Q: What chemical problem does this site pose for a small helical binder?

A: It mixes two demands. The target, a PemK/MazF-family toxin from Burkholderiales, offers a greasy surface made of Leu27, Phe28, Leu99, Leu103 and Ile105. Beside it lie polar features: Gln24, His31, the charged Arg2 and Glu96, and backbone groups at Ser25, Ala72 and Thr74 that can hydrogen-bond. A binder must cover the first without leaving the second unsatisfied. Nothing here has been measured at the bench: the structures and the verdicts on binding are all computed.

Q: These are the two chains.
Target: MRGDLVTIATQGDLGKPRPALVIQSDLFHEHPTLTVLPVTGTLVSAPLLRVTVHATPENGLQKTSQIMIDKAITVKQEKVGPAFGRLDANGLIEIERALAVFLGIAK
Starting binder: SEEALNIFMVALNVLGSVLERLSKLGPKATEADKEEARKLIEKLREKAKKFGDKDAEGMVDAIGKALLKSTSEALKALKVMIEAVVKNN

Here is the predicted structure of the unmutated complex.
Amino acid sequence: MRGDLVTIATQGDLGKPRPALVIQSDLFHEHPTLTVLPVTGTLVSAPLLRVTVHATPENGLQKTSQIMIDKAITVKQEKVGPAFGRLDANGLIEIERALAVFLGIAK
Amino acid sequence: SEEALNIFMVALNVLGSVLERLSKLGPKATEADKEEARKLIEKLREKAKKFGDKDAEGMVDAIGKALLKSTSEALKALKVMIEAVVKNN
């Protein structure tokens, strides 16, 4: 569901599960793939490409993390673990705005 | 490329979110909300054109035409496009 924080299985570095934010529209939840934004615990100063999210009980993050706006991936549903948390409505608005800026829609 | 496809998928999902919001608002949708959807569609068309993907460009055009009729028609057209993109990649 859009706004869920999940772990994804990747073939990349060491095969470690990675946290990710679901941005897939709920109208398309039946599709075999899911579009997500990776979540990193490595904080950098890149305000157009990174959205900082503080840990809360609701989002299930263990520490302050960043959503990687420019690194979207589309993965098969079978590679997606159960949701461990959820971003609140204000956080989703911030993500949508950052995506719109990145896509060149909002100046 | 894989990165370009992922960026395209992001744009499609943002458009889906915007169109869903317009649908829920109905007559209360603001001009800013409608303009956001139109800008997303134009940006998608530009990206499809840059890729030289005439099928994608045609499907984005279909979404734009469907939006002139209703938000519901635009959502149906968007779903068709997402299914086609996923199947072909």
How does the starting binder sit on the target?

A: Mostly through helix 1, with help from helices 2 and 4. Binder Asn6 and Asn13 hydrogen-bond to target backbone, Val10, Ala11 and Val14 cover the leucines, and Arg21 forms a salt bridge with target Glu96. This is the first reference.

Q: Start with helix 4: glutamate 83 to lysine. The glutamate packs against target His31.

A: The change is predicted to be harmless, and the reference stays. Lys83 makes no steady contact with the target, while binder Lys79 now reaches Leu27. The contact with His31 was probably worth little.

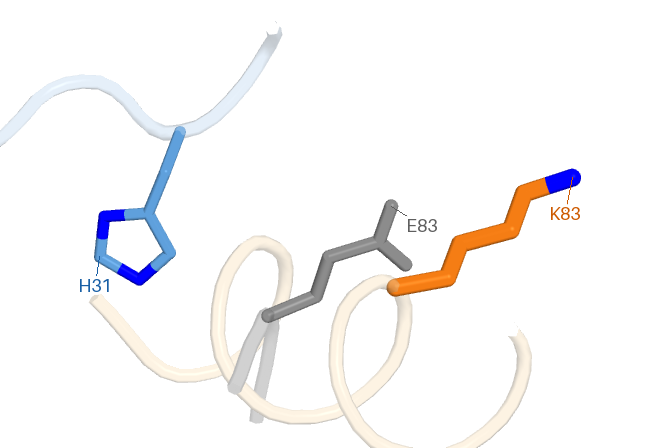
Glutamate 83 to lysine on the binder, with the old side chain in gray, the new one in orange and target His31 in blue. Only one of the repeated predictions is pictured each time, with dashes for its possible hydrogen bonds; the text counts only contacts that most of the models share.

Q: Next, asparagine 13 to tyrosine, on helix 1. The asparagine hydrogen-bonds to target Gln24 and to the backbone of Ser25.

A: This variant is a poorer predicted binder, so the reference is kept. The model gives no trustworthy placement, so new contacts can't be read. Tyrosine is much larger than asparagine and may not fit in its place.

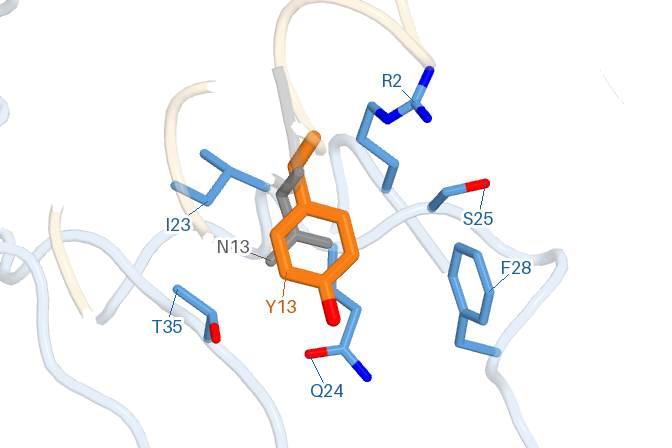
Asparagine 13 to tyrosine, with target Arg2, Ile23, Gln24, Ser25, Phe28 and Thr35.

Q: Now two changes on helix 1: alanine 11 to glutamine and valine 18 to glutamate. Ala11 packs against target Leu103; Val18 has no steady contact.

A: Together they underperform the reference in silico by a wide margin, and it remains in place. The pose is again unreliable. Glutamine brings polarity to a greasy spot, a plausible cost, but the pair can't be separated.

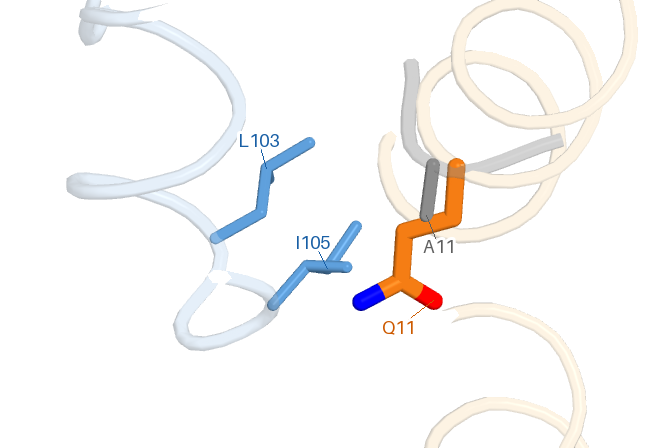
Alanine 11 to glutamine, with target Leu103 and Ile105.

Q: On helix 2, glutamate 36 to glutamine? The glutamate has no steady contact with the target.

A: Removing this charge leaves the prediction about level, and the reference is unchanged. Gln36 only grazes target Ala100 and Ile105, and binder Glu20 loses its contact with Leu27. A side chain at the margin seems to matter little when it stays polar.

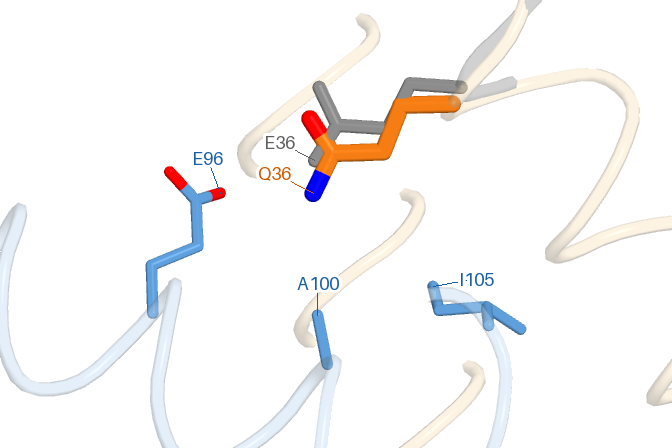
Glutamate 36 to glutamine, with target Glu96, Ala100 and Ile105.

Q: Two changes on helix 4: leucine 78 to alanine and valine 86 to leucine. Leu78 packs against target Phe28, Val86 against Pro32.

A: The double variant is a poorer predicted binder, and the reference holds. No reliable pose emerges. Cutting Leu78 back removes greasy surface that faced Phe28, which may contribute, but the share of each change is unknown.

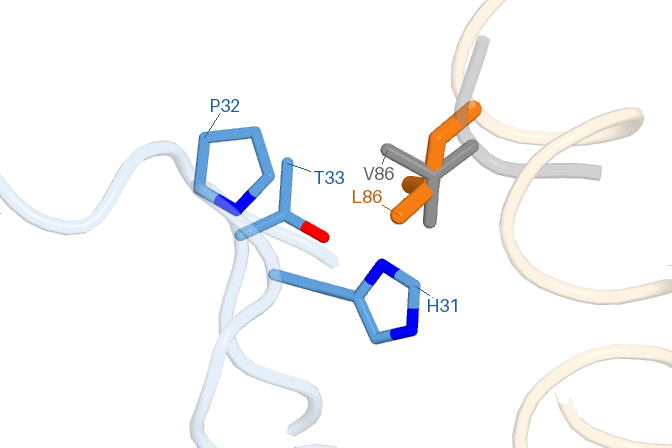
Valine 86 to leucine, with target His31, Pro32 and Thr33.

Q: Asparagine 6 to tyrosine, near the start of helix 1? The asparagine hydrogen-bonds to the backbone of target Ala72 and Thr74 and packs on Ala72 and Ile73.

A: It is predicted to be very harmful; the reference stands. The complex can't be placed with confidence. Tyrosine is bulkier and lacks the amide that serves those backbone groups, so the hydrogen bonds are likely lost.

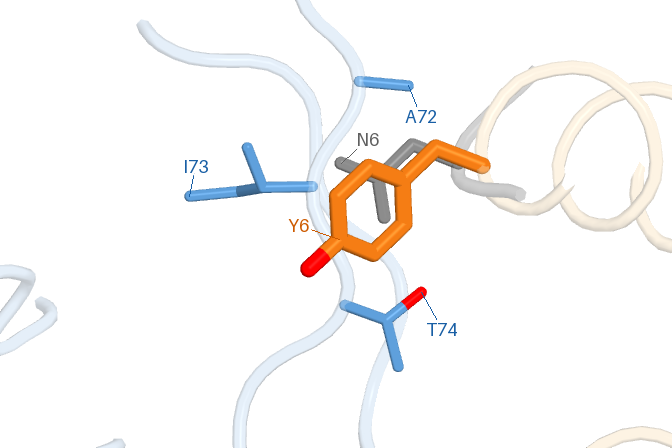
Asparagine 6 to tyrosine, with target Ala72, Ile73 and Thr74.

Q: Serine 17 to valine, also on helix 1. The serine makes only glancing contact with target Arg2, Ser25 and Glu96.

A: This variant outperforms the reference in silico and replaces it. Val17 packs against Arg2 and Ser25, although binder Val10 gives up its contact with Leu99. The larger nonpolar side chain probably covers surface that serine left open.

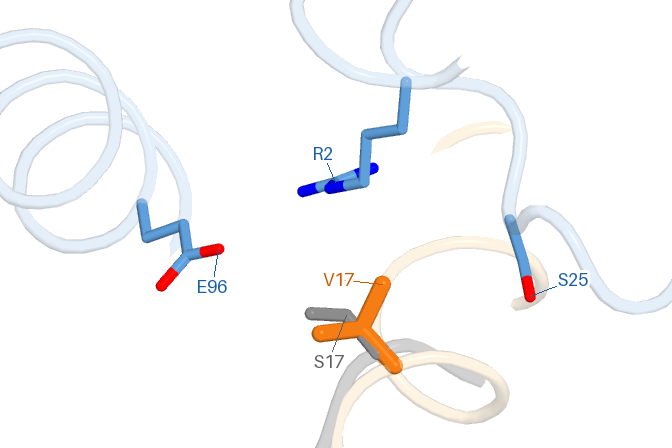
Serine 17 to valine, with target Arg2, Ser25 and Glu96.

Q: With Val17 in the reference, take asparagine 13 to phenylalanine. The asparagine still bonds to Gln24 and the Ser25 backbone.

A: The result is a far poorer predicted binder, and the Val17 design remains the reference. The pose is not dependable. Phenylalanine can't make the asparagine's side-chain hydrogen bonds, which is a likely part of the loss.

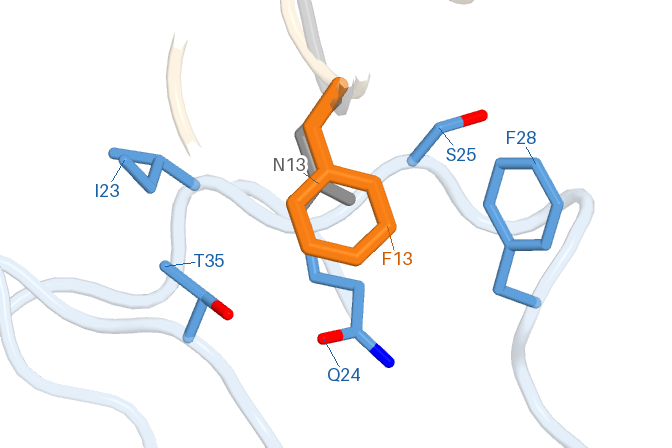
Asparagine 13 to phenylalanine, with target Ile23, Gln24, Ser25, Phe28 and Thr35.

Q: A pair: glutamate 20 to serine on helix 1 and lysine 79 to proline on helix 4. Glu20 packs against target Leu27, Lys79 against Phe28.

A: The pair is predicted to be harmless, so the reference does not move. Both new side chains only brush the target, Ser20 at Leu27 and Pro79 at Leu27 and Phe28. Binder Asn13 gains contact with Phe28 but loses its bond to Gln24. Proline usually disturbs a helix, and the contacts don't explain why it is tolerated here.

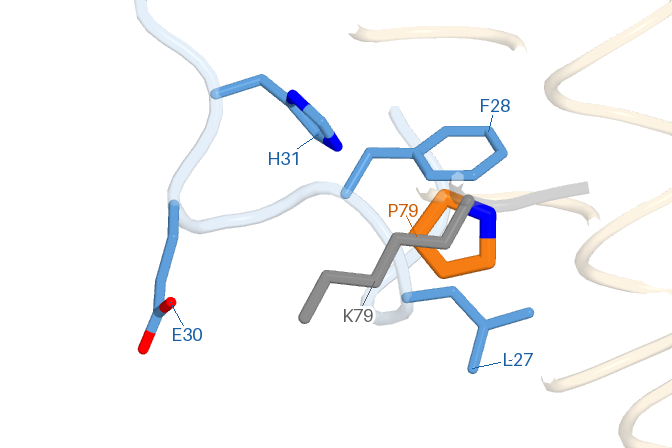
Lysine 79 to proline, with target Leu27, Phe28, Glu30 and His31.

Q: Glycine 16 to alanine on helix 1, with valine 86 to alanine on helix 4? Gly16 grazes target Ser25, Leu27 and Phe28; Val86 packs against Pro32.

A: Together they give a far better predicted binder, which becomes the reference. Ala86 packs on His31 and Pro32, and binder Met9, Leu12 and Asn13 all gain contact with Phe28. Some contacts go, including Val17 with Ser25 and Leu75 with Leu27. Alanine favors a helix more than glycine does, which may steady helix 1, but the gain belongs to the pair.

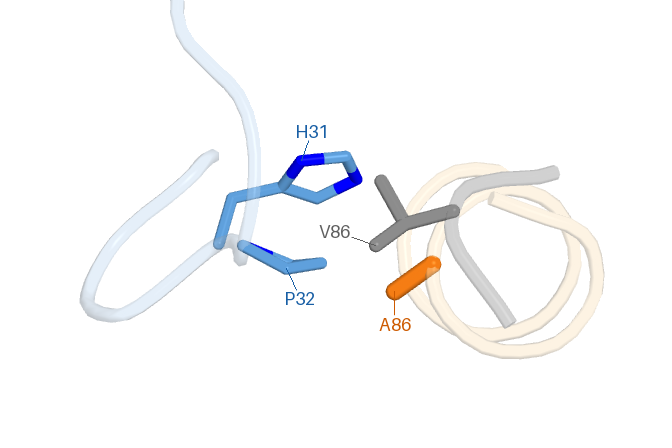
Valine 86 to alanine, with the old binder laid onto the new pose and target His31 and Pro32.

Q: From that new reference, isoleucine 7 to valine and alanine 11 to lysine, both on helix 1. Ile7 barely meets target Leu103, while Ala11 packs on it.

A: The double variant falls far below the reference in silico and is dropped. Lys11 still packs on Leu103, but Val7 has no steady contact, and binder Met9 and Leu12 lose Phe28. A charge set against a leucine is a likely burden, though the two changes are not tested apart.

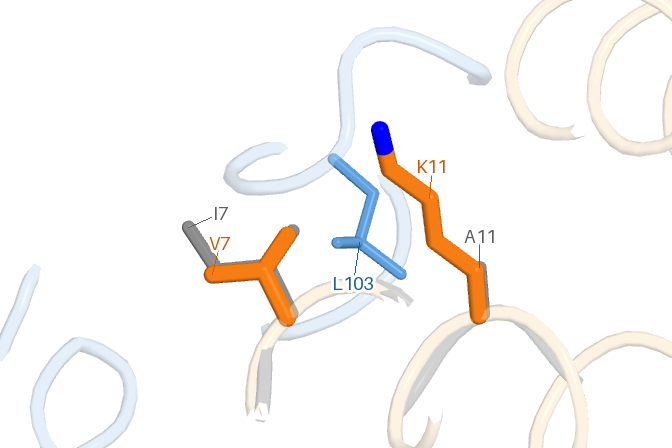
Isoleucine 7 to valine and alanine 11 to lysine, with target Leu103.

Q: Asparagine 13 to glutamine keeps the amide and lengthens the side chain. The asparagine now packs on target Gln24 and Phe28 and bonds to the Ser25 backbone.

A: Even so, it is predicted to be highly harmful, and the reference stays. Gln13 keeps the Ser25 bond and the Gln24 contact but loses Phe28, as do binder Met9 and Leu12. The extra length may shift the helix slightly.

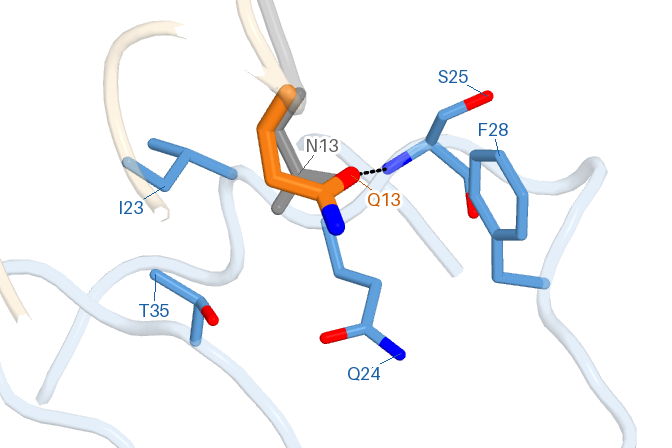
Asparagine 13 to glutamine, with target Ile23, Gln24, Ser25, Phe28 and Thr35.

Q: Leucine 40 to phenylalanine, on helix 2? The leucine packs against target Ile105.

A: This is a far poorer predicted binder, so leucine is retained. Phe40 still packs on Ile105, yet binder Val14 loses Leu103, Lys39 loses Ile105 and Ala86 loses Pro32. The larger ring may push neighbors out of place.

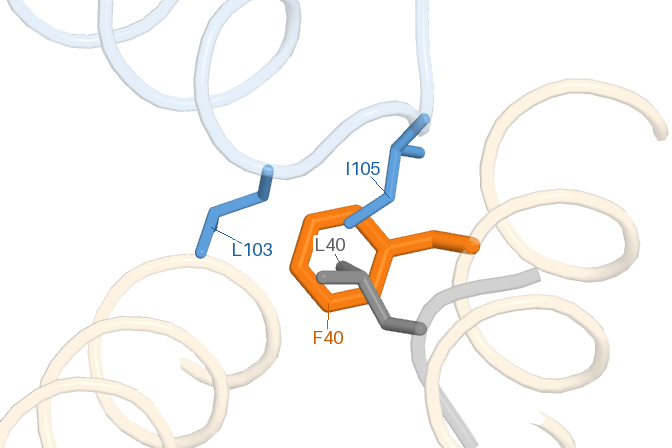
Leucine 40 to phenylalanine, with target Leu103 and Ile105.

Q: Asparagine 13 to lysine with alanine 86 to leucine. Asn13 holds the Ser25 backbone; Ala86 packs on target His31 and Pro32.

A: The pair greatly underperforms in silico, and the reference is untouched. No pose can be trusted. Both new side chains are larger than the old ones, which may be too much for these spots, but neither is isolated.

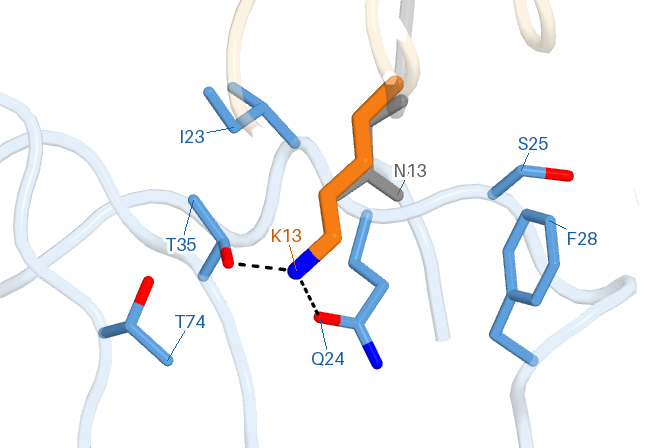
Asparagine 13 to lysine, with target Ile23, Gln24, Ser25, Phe28, Thr35 and Thr74.

Q: Asparagine 13 to serine, with isoleucine 82 to tryptophan on helix 4? Ile82 packs on target Leu27 and Phe28.

A: Predicted binding is much poorer, and the reference carries on. Ser13 bonds to the backbone of Ile23 and Ser25, and Trp82 touches Gln24, Phe28 and His31. Yet binder Met9 and Leu12 lose Phe28, and Ala86 loses Pro32. The bulky tryptophan may displace them; the serine's share is unclear.

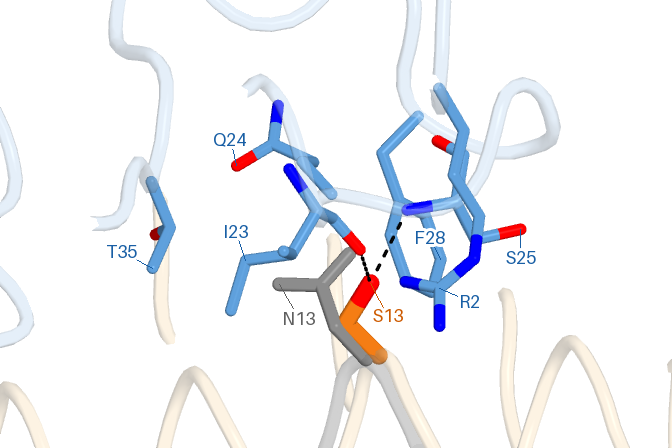
Asparagine 13 to serine, with target Arg2, Ile23, Gln24, Ser25, Phe28 and Thr35.

Q: Glutamate 36 to leucine on helix 2, with valine 85 to threonine on helix 4. Glu36 grazes target Ile105; Val85 grazes His31.

A: The double variant is a better predicted binder and becomes the reference. Leu36 packs on Ile105, and Thr85 hydrogen-bonds to His31. Binder Val10 regains Leu99, while Val14 loses Leu103. Each new side chain suits its neighbor, greasy to greasy and polar to polar, but the credit is shared.

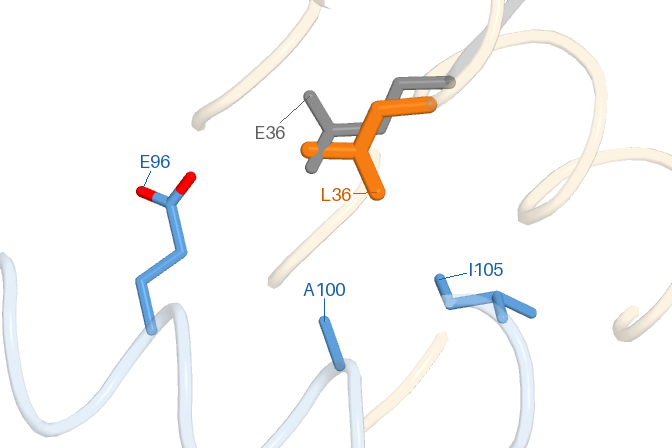
Glutamate 36 to leucine, with target Glu96, Ala100 and Ile105.

Q: Which design stands at the end?

A: That last variant is the overall best, predicted to bind far better than the start. It carries Ala16, Val17, Leu36, Thr85 and Ala86.
Final binder: SEEALNIFMVALNVLAVVLERLSKLGPKATEADKELARKLIEKLREKAKKFGDKDAEGMVDAIGKALLKSTSEALKALKVMIEATAKNN

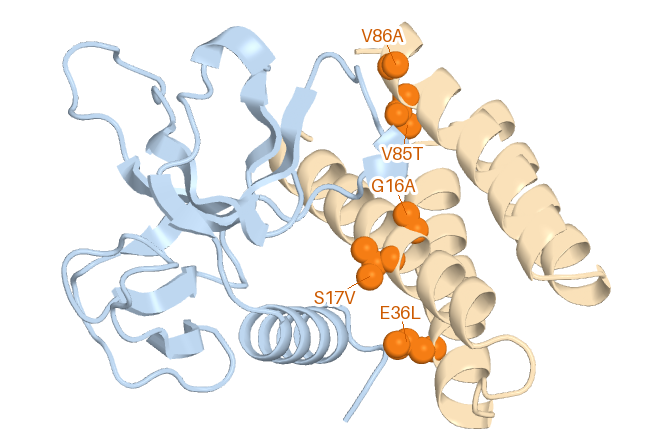
The whole final complex, with the target in pale blue, the binder in pale orange and the side chains that differ from the start as orange spheres.

Q: So what does this target want from a binder?

A: The predictions favor a helix 1 that combines small amides with greasy side chains. Asn6 serves the backbone of Ala72 and Thr74, and its one replacement, tyrosine, fares far worse. Asn13 serves the Ser25 backbone. Tyrosine, phenylalanine and glutamine all do worse there alone, as do lysine and serine in pairs, so keeping that hydrogen bond is not sufficient.

Around them, nonpolar side chains suit the leucines and Phe28: Met9, Val10, Leu12 and Val14, with a small alanine at 11. Glutamine and lysine at 11 both appear in failed pairs, so avoiding polar groups there is sensible but unproven. Valine at 17 is the one gain seen from a single change.

On helix 2, leucine at 40 is favored over phenylalanine, and leucine at 36 looks useful beside Ile105, whereas glutamine there changes little. On helix 4, alanine at 86 and threonine at 85 appear in improved pairs, and leucine at 86 only in poorer ones. Position 83 tolerates a swap of charge. Above all, the predictions warn against adding bulk where the fit is already close, even when the new side chain keeps its own contacts.